# Nanobody substitutions against a response regulatory domain

The target is a response regulatory domain-containing protein from Gammaproteobacteria.

Target sequence: MDLKNEKLILVVDDDVDTLEIAALLLSDIGYAVVTAADAQEALEHIDTYPGIDLLFTDLQMPGMLDGYGLISYLRSNGNNVPAILTSGLGRSPNGLPERTIFLSKPYTRGGLVQQIETFVGH

Starting nanobody, numbered sequentially along the chain: EVQLVESGGGLVQPGGSLTLSCAASGSSISGDIVAWYRQAPGKKRELVAGINSRRRIIYADSVKGRFTISRDNAKNSVYLQMNSLRAEDTAVYYCAVIDFDRIRPGHWGQGTLVTVSS

Predicted starting complex, target first:
């Protein structure tokens, strides 16, 4: 795929199998994908790929920042990349960061595509 | 609705090669994400390789450089070429169609046994 004509999604999840399958699903839809196993790697990719169009992160991750913390850190440093915060626990955190939506697992292909297109296409 | 049948397993010496096939019937898998998993005795089933409908591919680190996944949509089939086989590759190998709603395998084949032994 020609990356100049695609939306670039950074996918963050500490579960390697989930991360790899999510990357396959997003690339199957037609997005360019870069992956990170934790918030530190995600921040390194954000520095490397300045054209990231969407952050798609799991809420529950070990380390210094979880998914909410990662998004909050970006906002406090002036980075307004649209973000989807996802979780299998079935409930949204109180008070989402700016330009952030919550997506409960499980989600459908159509629902995911609609959220991404609506969210990043504006 | 979709039926998956794995074949091509068998006994092979270390360093040898096998090709596994996953043949689908009942419906087309050309639009699906298909993955190979394996399960050794007493261990969790683990992801080996996956291929999506645009032929993007992932491999587990343990098999990278030795295994190759491919698909042939005209034959409604997915293949796993296994080279440089090791004793730790001994397992039952399963193909699966990934359930997009659950982000996990949704339909499994019955499996094919690969034994790597002298």
């Amino acid at each position: 795929m020609d990356l100049k004509n695609e939306k670039l999604i950074l996918v963050v999840d500490d579960d390697v199998d989930t991360l790899e399958i999510a990357a396959l699903l997003l690339s199957d839809i037609g997005y360019a994908v870069v992956t990170a196993a934790d918030a530190q790697e995600a921040l390194e990719h954000i520095d490397t790929y300045p054209g990231i169009d969407l952050l798609f992160t799991d809420l529950q991750m070990p380390g210094m920042l979880d998914g909410y913390g990662l998004i909050s850190y970006l906002r406090s440093n002036g980075n307004n990349v649209p973000a989807i915060l996802t979780s299998g626990l079935g409930r949204s955190p109180n008070g989402l960061p700016e330009r952030t939506i919550f997506l409960s697992k499980p989600y459908t292909r159509g629902g995911l595509v609609q959220q991404i297109e609506t969210f990043v296409g504006h | 609705e979709v039926q998956l049948v794995e074949s091509g397993g068998g006994l092979v010496q270390p360093g040898g090669s096998l090709t596994l096939s996953c043949a689908a019937s009942g419906s087309s898998i050309s639009g699906d994400i298909v993955a190979w998993y394996r399960q050794a005795p007493g261990k969790k089933r683990e992801l080996v390789a996956g291929i999506n409908s645009r032929r993007r591919i992932i491999y587990a680190d343990s098999v990278k450089g030795r295994f190759t996944i491919s698909r042939d949509n005209a034959k409604n089939s997915v293949y796993l070429q296994m080279n440089s086989l090791r004793a730790e590759d001994t397992a039952v190998y399963y193909c699966a169609v990934i359930d997009f709603d659950r982000i996990r395998p949704g339909h499994w084949g019955q499996g094919t046994l690969v034994t790597v032994s002298s």

All structures and binding outcomes here are computed, and none is measured.

## 1. G50R

G50R, in CDR2, is predicted to bind far more weakly than the starting parent sequence. The binder's Gly50 only grazes target Leu24, and with arginine there the model finds no reliable pose. Glycine has no side chain, so a long, charged one may simply not fit.

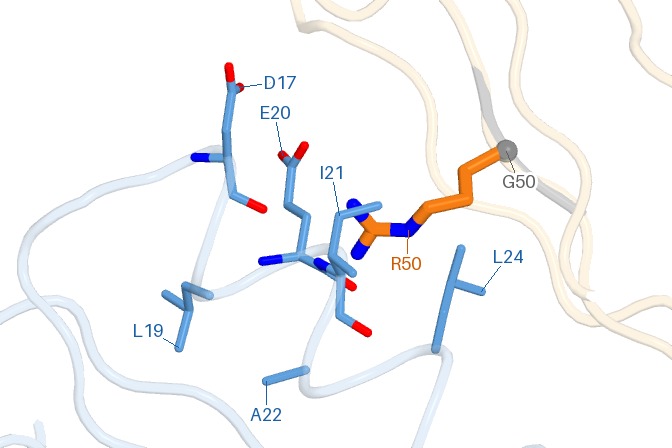
G50R laid onto the parent's pose, with the old residue gray, the new side chain orange and target residues, including Glu20, Ile21 and Leu24, blue. Only one of the repeated predictions is pictured each time, with dashes for its possible hydrogen bonds; some don't hold up in repeat predictions, and the text doesn't count them.

## 2. N52Q

N52Q, also in CDR2, comes out far behind in the prediction. The binder's Asn52 hydrogen-bonds to target Ser27 and the Leu24 backbone while resting against Leu24 and Asp28. The mutant cannot be placed with confidence. Glutamine keeps the amide, but its extra methylene probably carries that group past its partners.

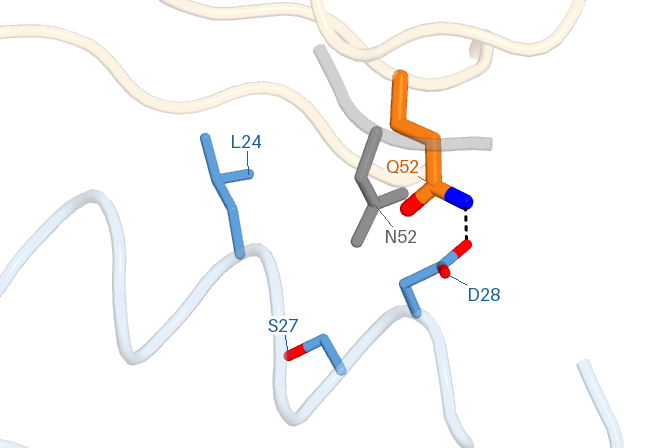
N52Q beside target Leu24, Ser27 and Asp28.

## 3. F100R

With F100R, in CDR3, predicted binding is reduced. The binder's Phe100 lies against target Leu25, Ile29, Thr108 and Arg109, whereas the mutant has no dependable pose. A positive charge near Arg109 and these aliphatic residues is plausibly a poor match.

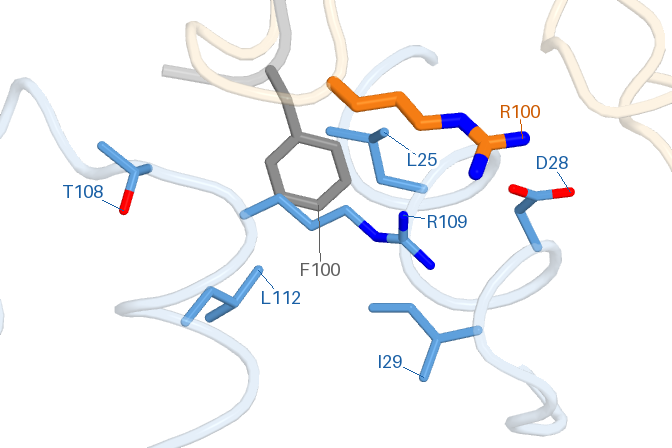
F100R with target Leu25, Ile29, Thr108 and Arg109.

## 4. F100Q

F100Q is predicted to bind more tightly and becomes the parent sequence. The ring's packing gives way to a hydrogen bond from Gln100 to target Arg109. Nearby, binder Asp101 gains a backbone-to-backbone hydrogen bond with Arg109, and binder Ile103 now touches target Thr108. A flexible, neutral amide may let CDR3 settle better along this stretch.

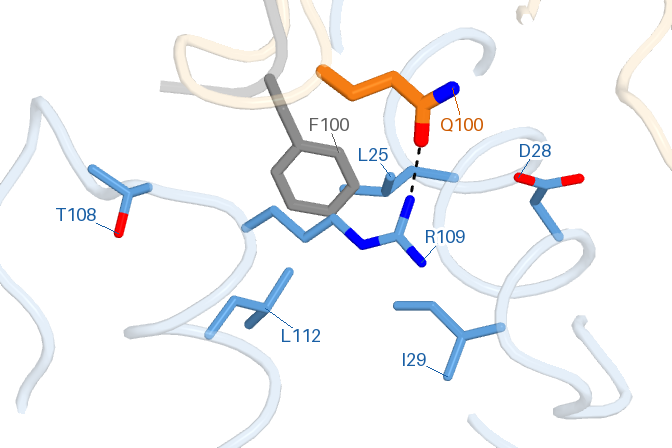
F100Q among target Leu25, Ile29, Thr108 and Arg109.

## 5. G50Y

G50Y is a much poorer predicted binder than the new parent sequence. The marginal contact of Gly50 with target Leu24 is replaced by no credible complex at all. Tyrosine and arginine differ chemically but are both large, which points to crowding.

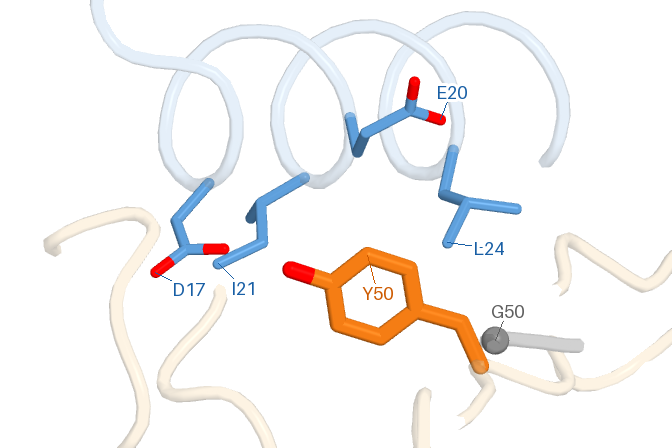
G50Y near target Asp17, Glu20, Ile21 and Leu24.

## 6. I98Y

I98Y, in CDR3, scores far below the parent sequence in the prediction. The binder's Ile98 makes a hydrophobic contact with target Ile21, and the mutant's placement is uncertain. A rigid aromatic ring may be too large for this spot.

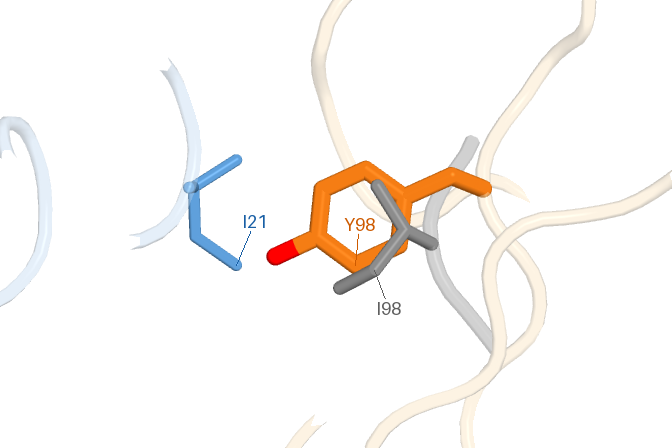
I98Y next to target Ile21.

## 7. I98L

I98L sharply reduces predicted binding. Leucine matches isoleucine in size and hydrophobicity, yet no trustworthy pose preserves the contact with target Ile21. Together with the tyrosine mutant, this suggests that shape matters, perhaps the branch at the beta carbon that both replacements lack.

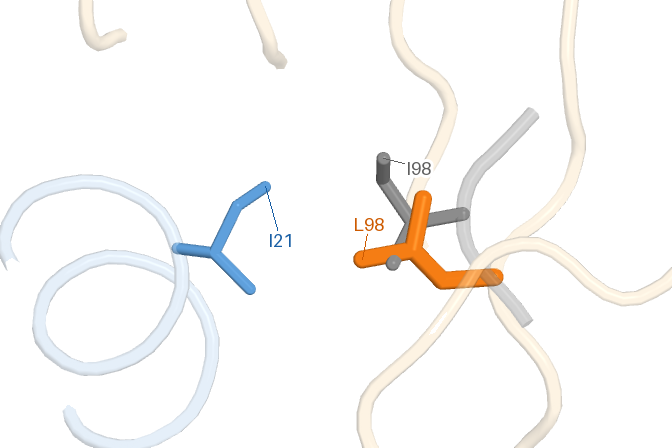
I98L next to target Ile21.

## 8. I51D

I51D, in CDR2, is predicted to bind much more weakly. The binder's Ile51 hardly reaches target Leu24, and the mutant yields no convincing complex, so the contacts do not explain the loss. This position usually faces a nanobody's core, where a charge could disturb the loop's support.

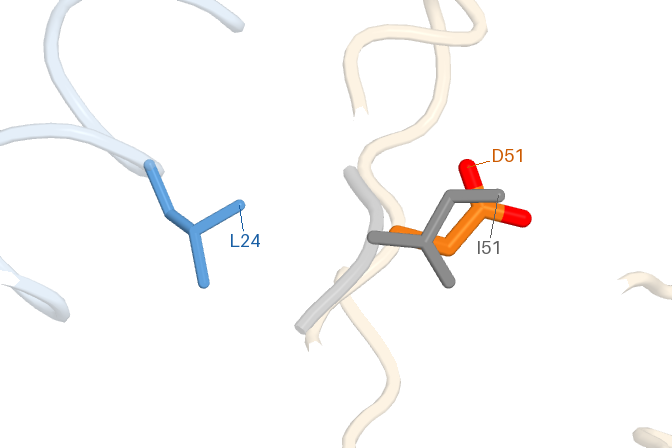
I51D with target Leu24.

## 9. D101E

D101E, in CDR3, comes out ahead in the prediction and is carried forward with F100Q. Glu101 keeps the backbone hydrogen bond that Asp101 makes with target Arg109, and it adds packing and a hydrogen bond to target Thr108, presumably through its longer reach. Elsewhere, binder Arg54 gains a backbone hydrogen bond to target Asp28, while binder Gln100 loses its bond to Arg109.

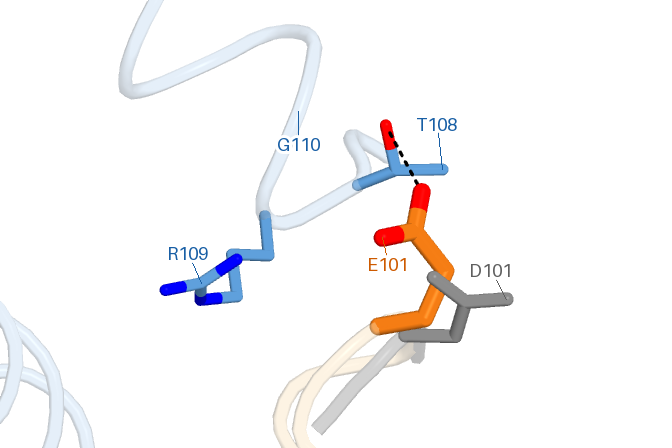
D101E alongside target Thr108, Arg109 and Gly110.

## 10. I57T

I57T, in CDR2, leaves predicted binding essentially unchanged, and the parent sequence keeps isoleucine. Both side chains merely brush target Leu24, so a smaller, more polar residue seems to have little to gain or lose.

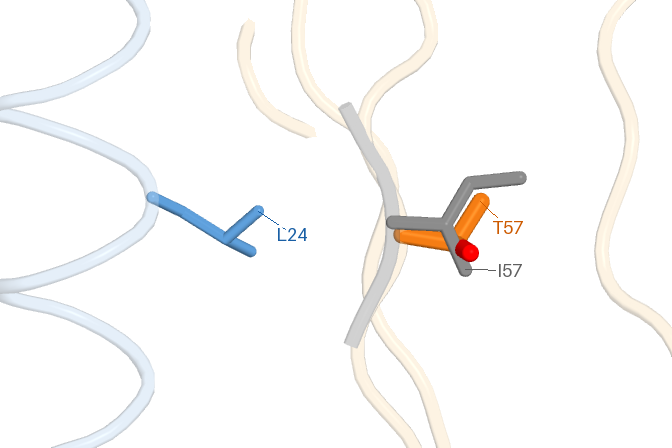
I57T with target Leu24.

## 11. N52K

N52K is a far poorer predicted binder. The parent's Asn52 hydrogen-bonds to target Ser27 and the Leu24 backbone, but the mutant has no well-defined binding position. Although lysine might seem suited to nearby target Asp28, it is probably too long to reproduce those close bonds.

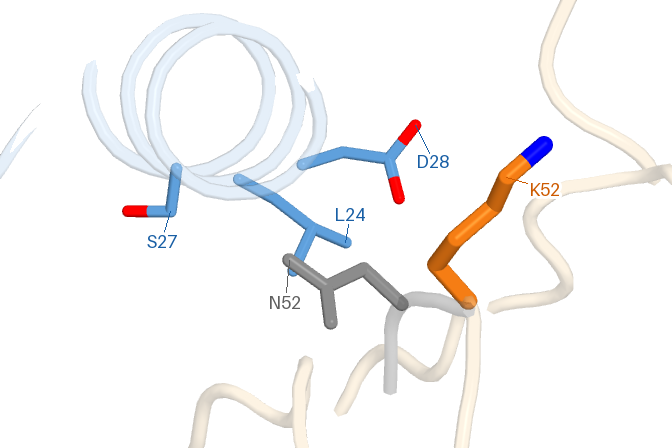
N52K beside target Leu24, Ser27 and Asp28.

## 12. I103N

I103N, in CDR3, falls far behind in the prediction. The binder's Ile103 nestles against target Leu25, Tyr107, Thr108 and Arg109, and with asparagine the model cannot settle on a complex. A polar amide is likely a poor substitute for the hydrocarbon covering this patch.

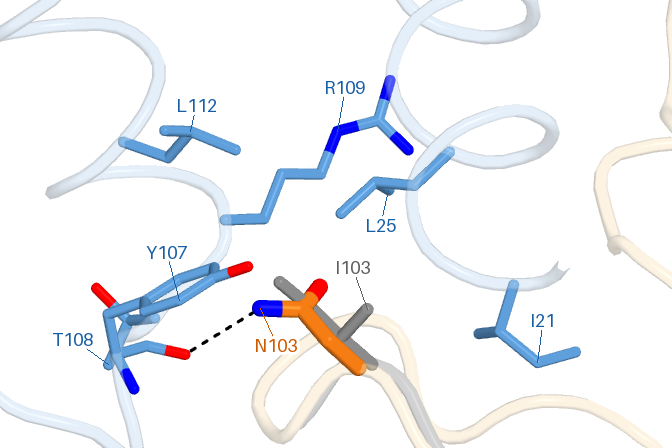
I103N among target Leu25, Tyr107, Thr108 and Arg109.

## 13. R56I

With R56I, in CDR2, predicted binding is improved, and the substitution joins the parent sequence. Arg56 and Ile56 both lean on target Ser27, so the contacts leave the gain unexplained. One possibility is that a shorter, less flexible side chain makes the same contact with less loss of freedom.

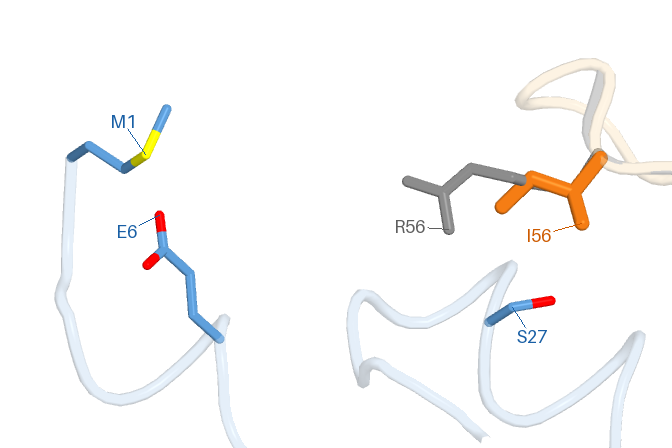
R56I with target Met1, Glu6 and Ser27.

## 14. I58T

I58T, in CDR2, scores above the parent sequence in the prediction and is kept. Thr58 retains the packing of Ile58 against target Glu20 and Leu24 and adds a hydrogen bond to Glu20. Threonine appears to suit this mixed surface because it keeps a beta-branched shape while offering a hydroxyl to the acidic residue.

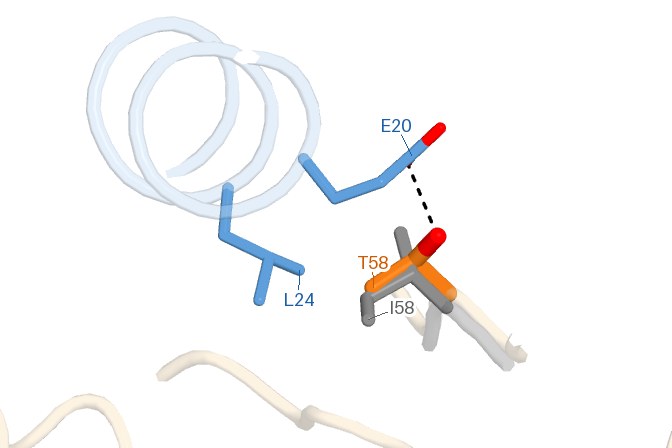
I58T against target Glu20 and Leu24.

## 15. N52D

N52D is predicted to bind far more weakly than the updated parent sequence. There, Asn52 still bonds to target Ser27 and the Leu24 backbone and touches Asp28, while the mutant lacks a reliable pose. Aspartate is similar in size, but it has no amide to donate a hydrogen bond, and Asp28 probably repels its charge.

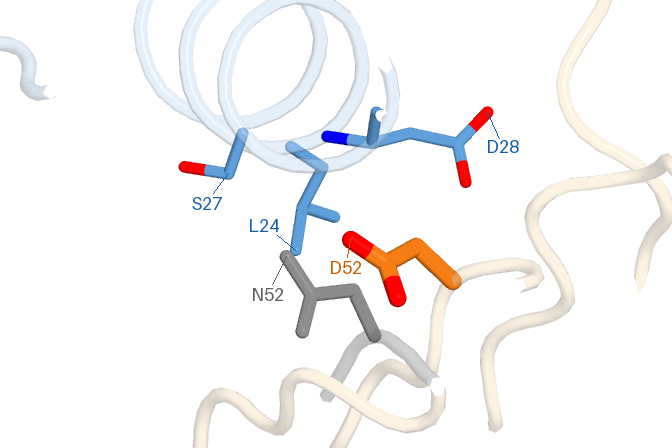
N52D beside target Leu24, Ser27 and Asp28.

## 16. N52V

N52V greatly reduces predicted binding. Val52 sits against target Leu24 and Asp28 but makes none of asparagine's hydrogen bonds. In addition, binder Ser53 loses its hydrogen bonds to Asp28, and binder Ile33 no longer touches that residue. Asn52 therefore seems to position its neighbours as well as making its own bonds.

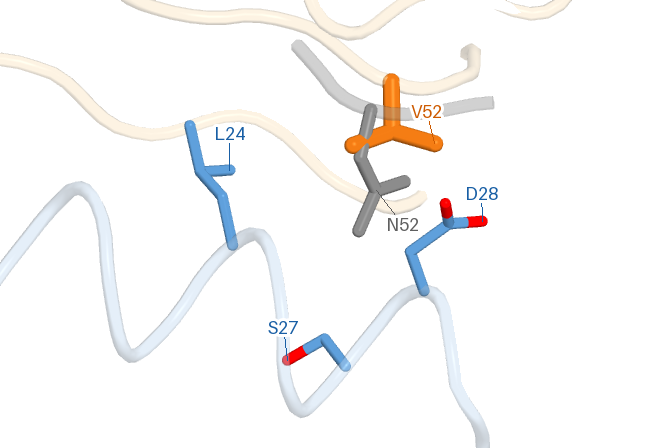
N52V beside target Leu24, Ser27 and Asp28.

## 17. I33Y

I33Y, in CDR1, comes out far behind in the prediction. Like Ile33, Tyr33 contacts target Leu24, Leu25 and Asp28, and it even adds a hydrogen bond to Asp28. The pose shifts, however. Binder Leu47 parts from target Ile21, binder Gln100 from target Leu25, and binder Arg54 loses its hydrogen bond to the target's Ile29 backbone. Accommodating the ring apparently costs more than the new bond returns.

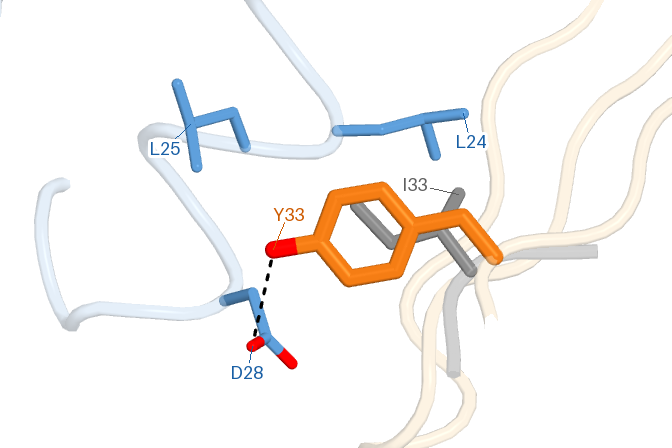
I33Y against target Leu24, Leu25 and Asp28.

## 18. I33R

I33R is a much poorer predicted binder. The fit of Ile33 against target Leu24, Leu25 and Asp28 gives way to an uncertain pose. Arginine could in principle pair with Asp28, but like tyrosine it is probably too bulky and polar to sit over the leucines.

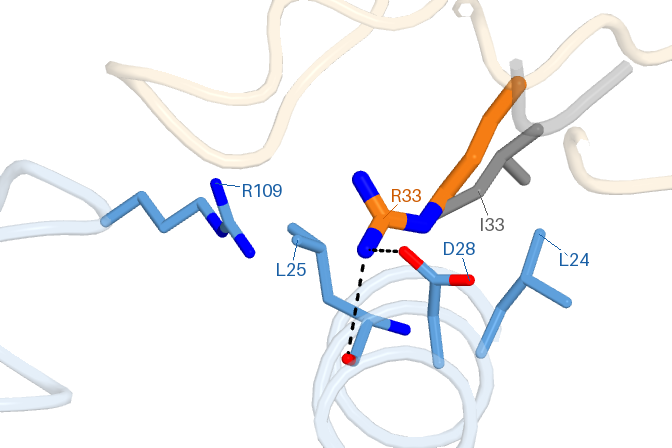
I33R with target Leu24, Leu25, Asp28 and Arg109.

## 19. Q100T

Q100T, in CDR3, is predicted to bind more weakly, so glutamine stays. In the current parent sequence Gln100 rests on target Leu25, and Thr100 does too. The loss appears next door, where binder Glu101 gives up its hydrogen bond and packing with target Thr108. As with F100Q, position 100 may act through the way it seats the loop.

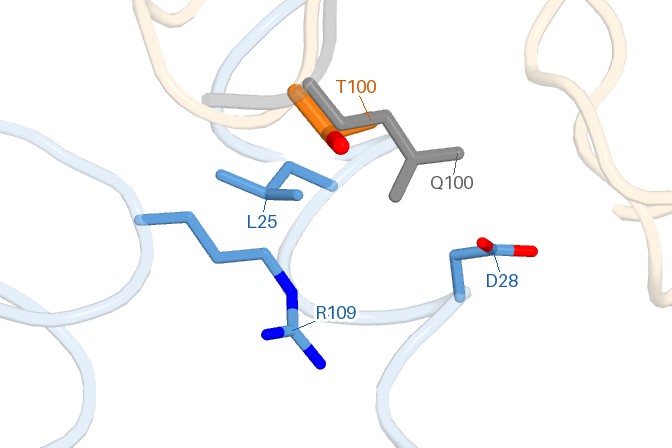
Q100T with target Leu25, Asp28 and Arg109.

## The resulting design

The best design carries R56I/I58T/F100Q/D101E. It is predicted to bind far more tightly than the starting nanobody, and its interface is modelled with confidence.

Final sequence: EVQLVESGGGLVQPGGSLTLSCAASGSSISGDIVAWYRQAPGKKRELVAGINSRRIITYADSVKGRFTISRDNAKNSVYLQMNSLRAEDTAVYYCAVIDQERIRPGHWGQGTLVTVSS

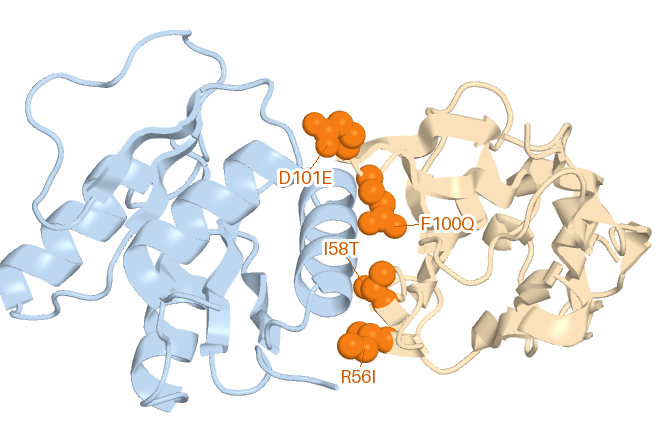
The whole final complex, with the target pale blue, the binder pale orange and the R56I/I58T/F100Q/D101E side chains as orange spheres.

## What this target wants from a binder

The predictions favor compact aliphatic side chains over the target's helical patch of Ile21, Leu24 and Leu25. Isoleucine at binder positions 33, 98 and 103 outperforms every replacement tried, and framework Leu47 extends the contact toward target Asp17 and Glu20.

Around that patch, they favor polar groups with well-matched reach. Binder Asn52 bonds to target Ser27 and the Leu24 backbone, binder Ser53 and Arg54 engage target Asp28, and binder Thr58 meets target Glu20. In CDR3, glutamine is preferred at 100, and glutamate at 101 reaches target Thr108 while its backbone pairs with Arg109. Binder position 56 does better with isoleucine than arginine, while 57 accepts isoleucine or threonine.

The predictions disfavor bulk at binder positions 33 and 50, aspartate at 51, arginine or threonine at 100, and asparagine at 103. Even conservative substitutions such as N52Q, N52D and I98L carry large predicted losses, so positions 52 and 98 appear to need a particular shape as well as suitable chemistry.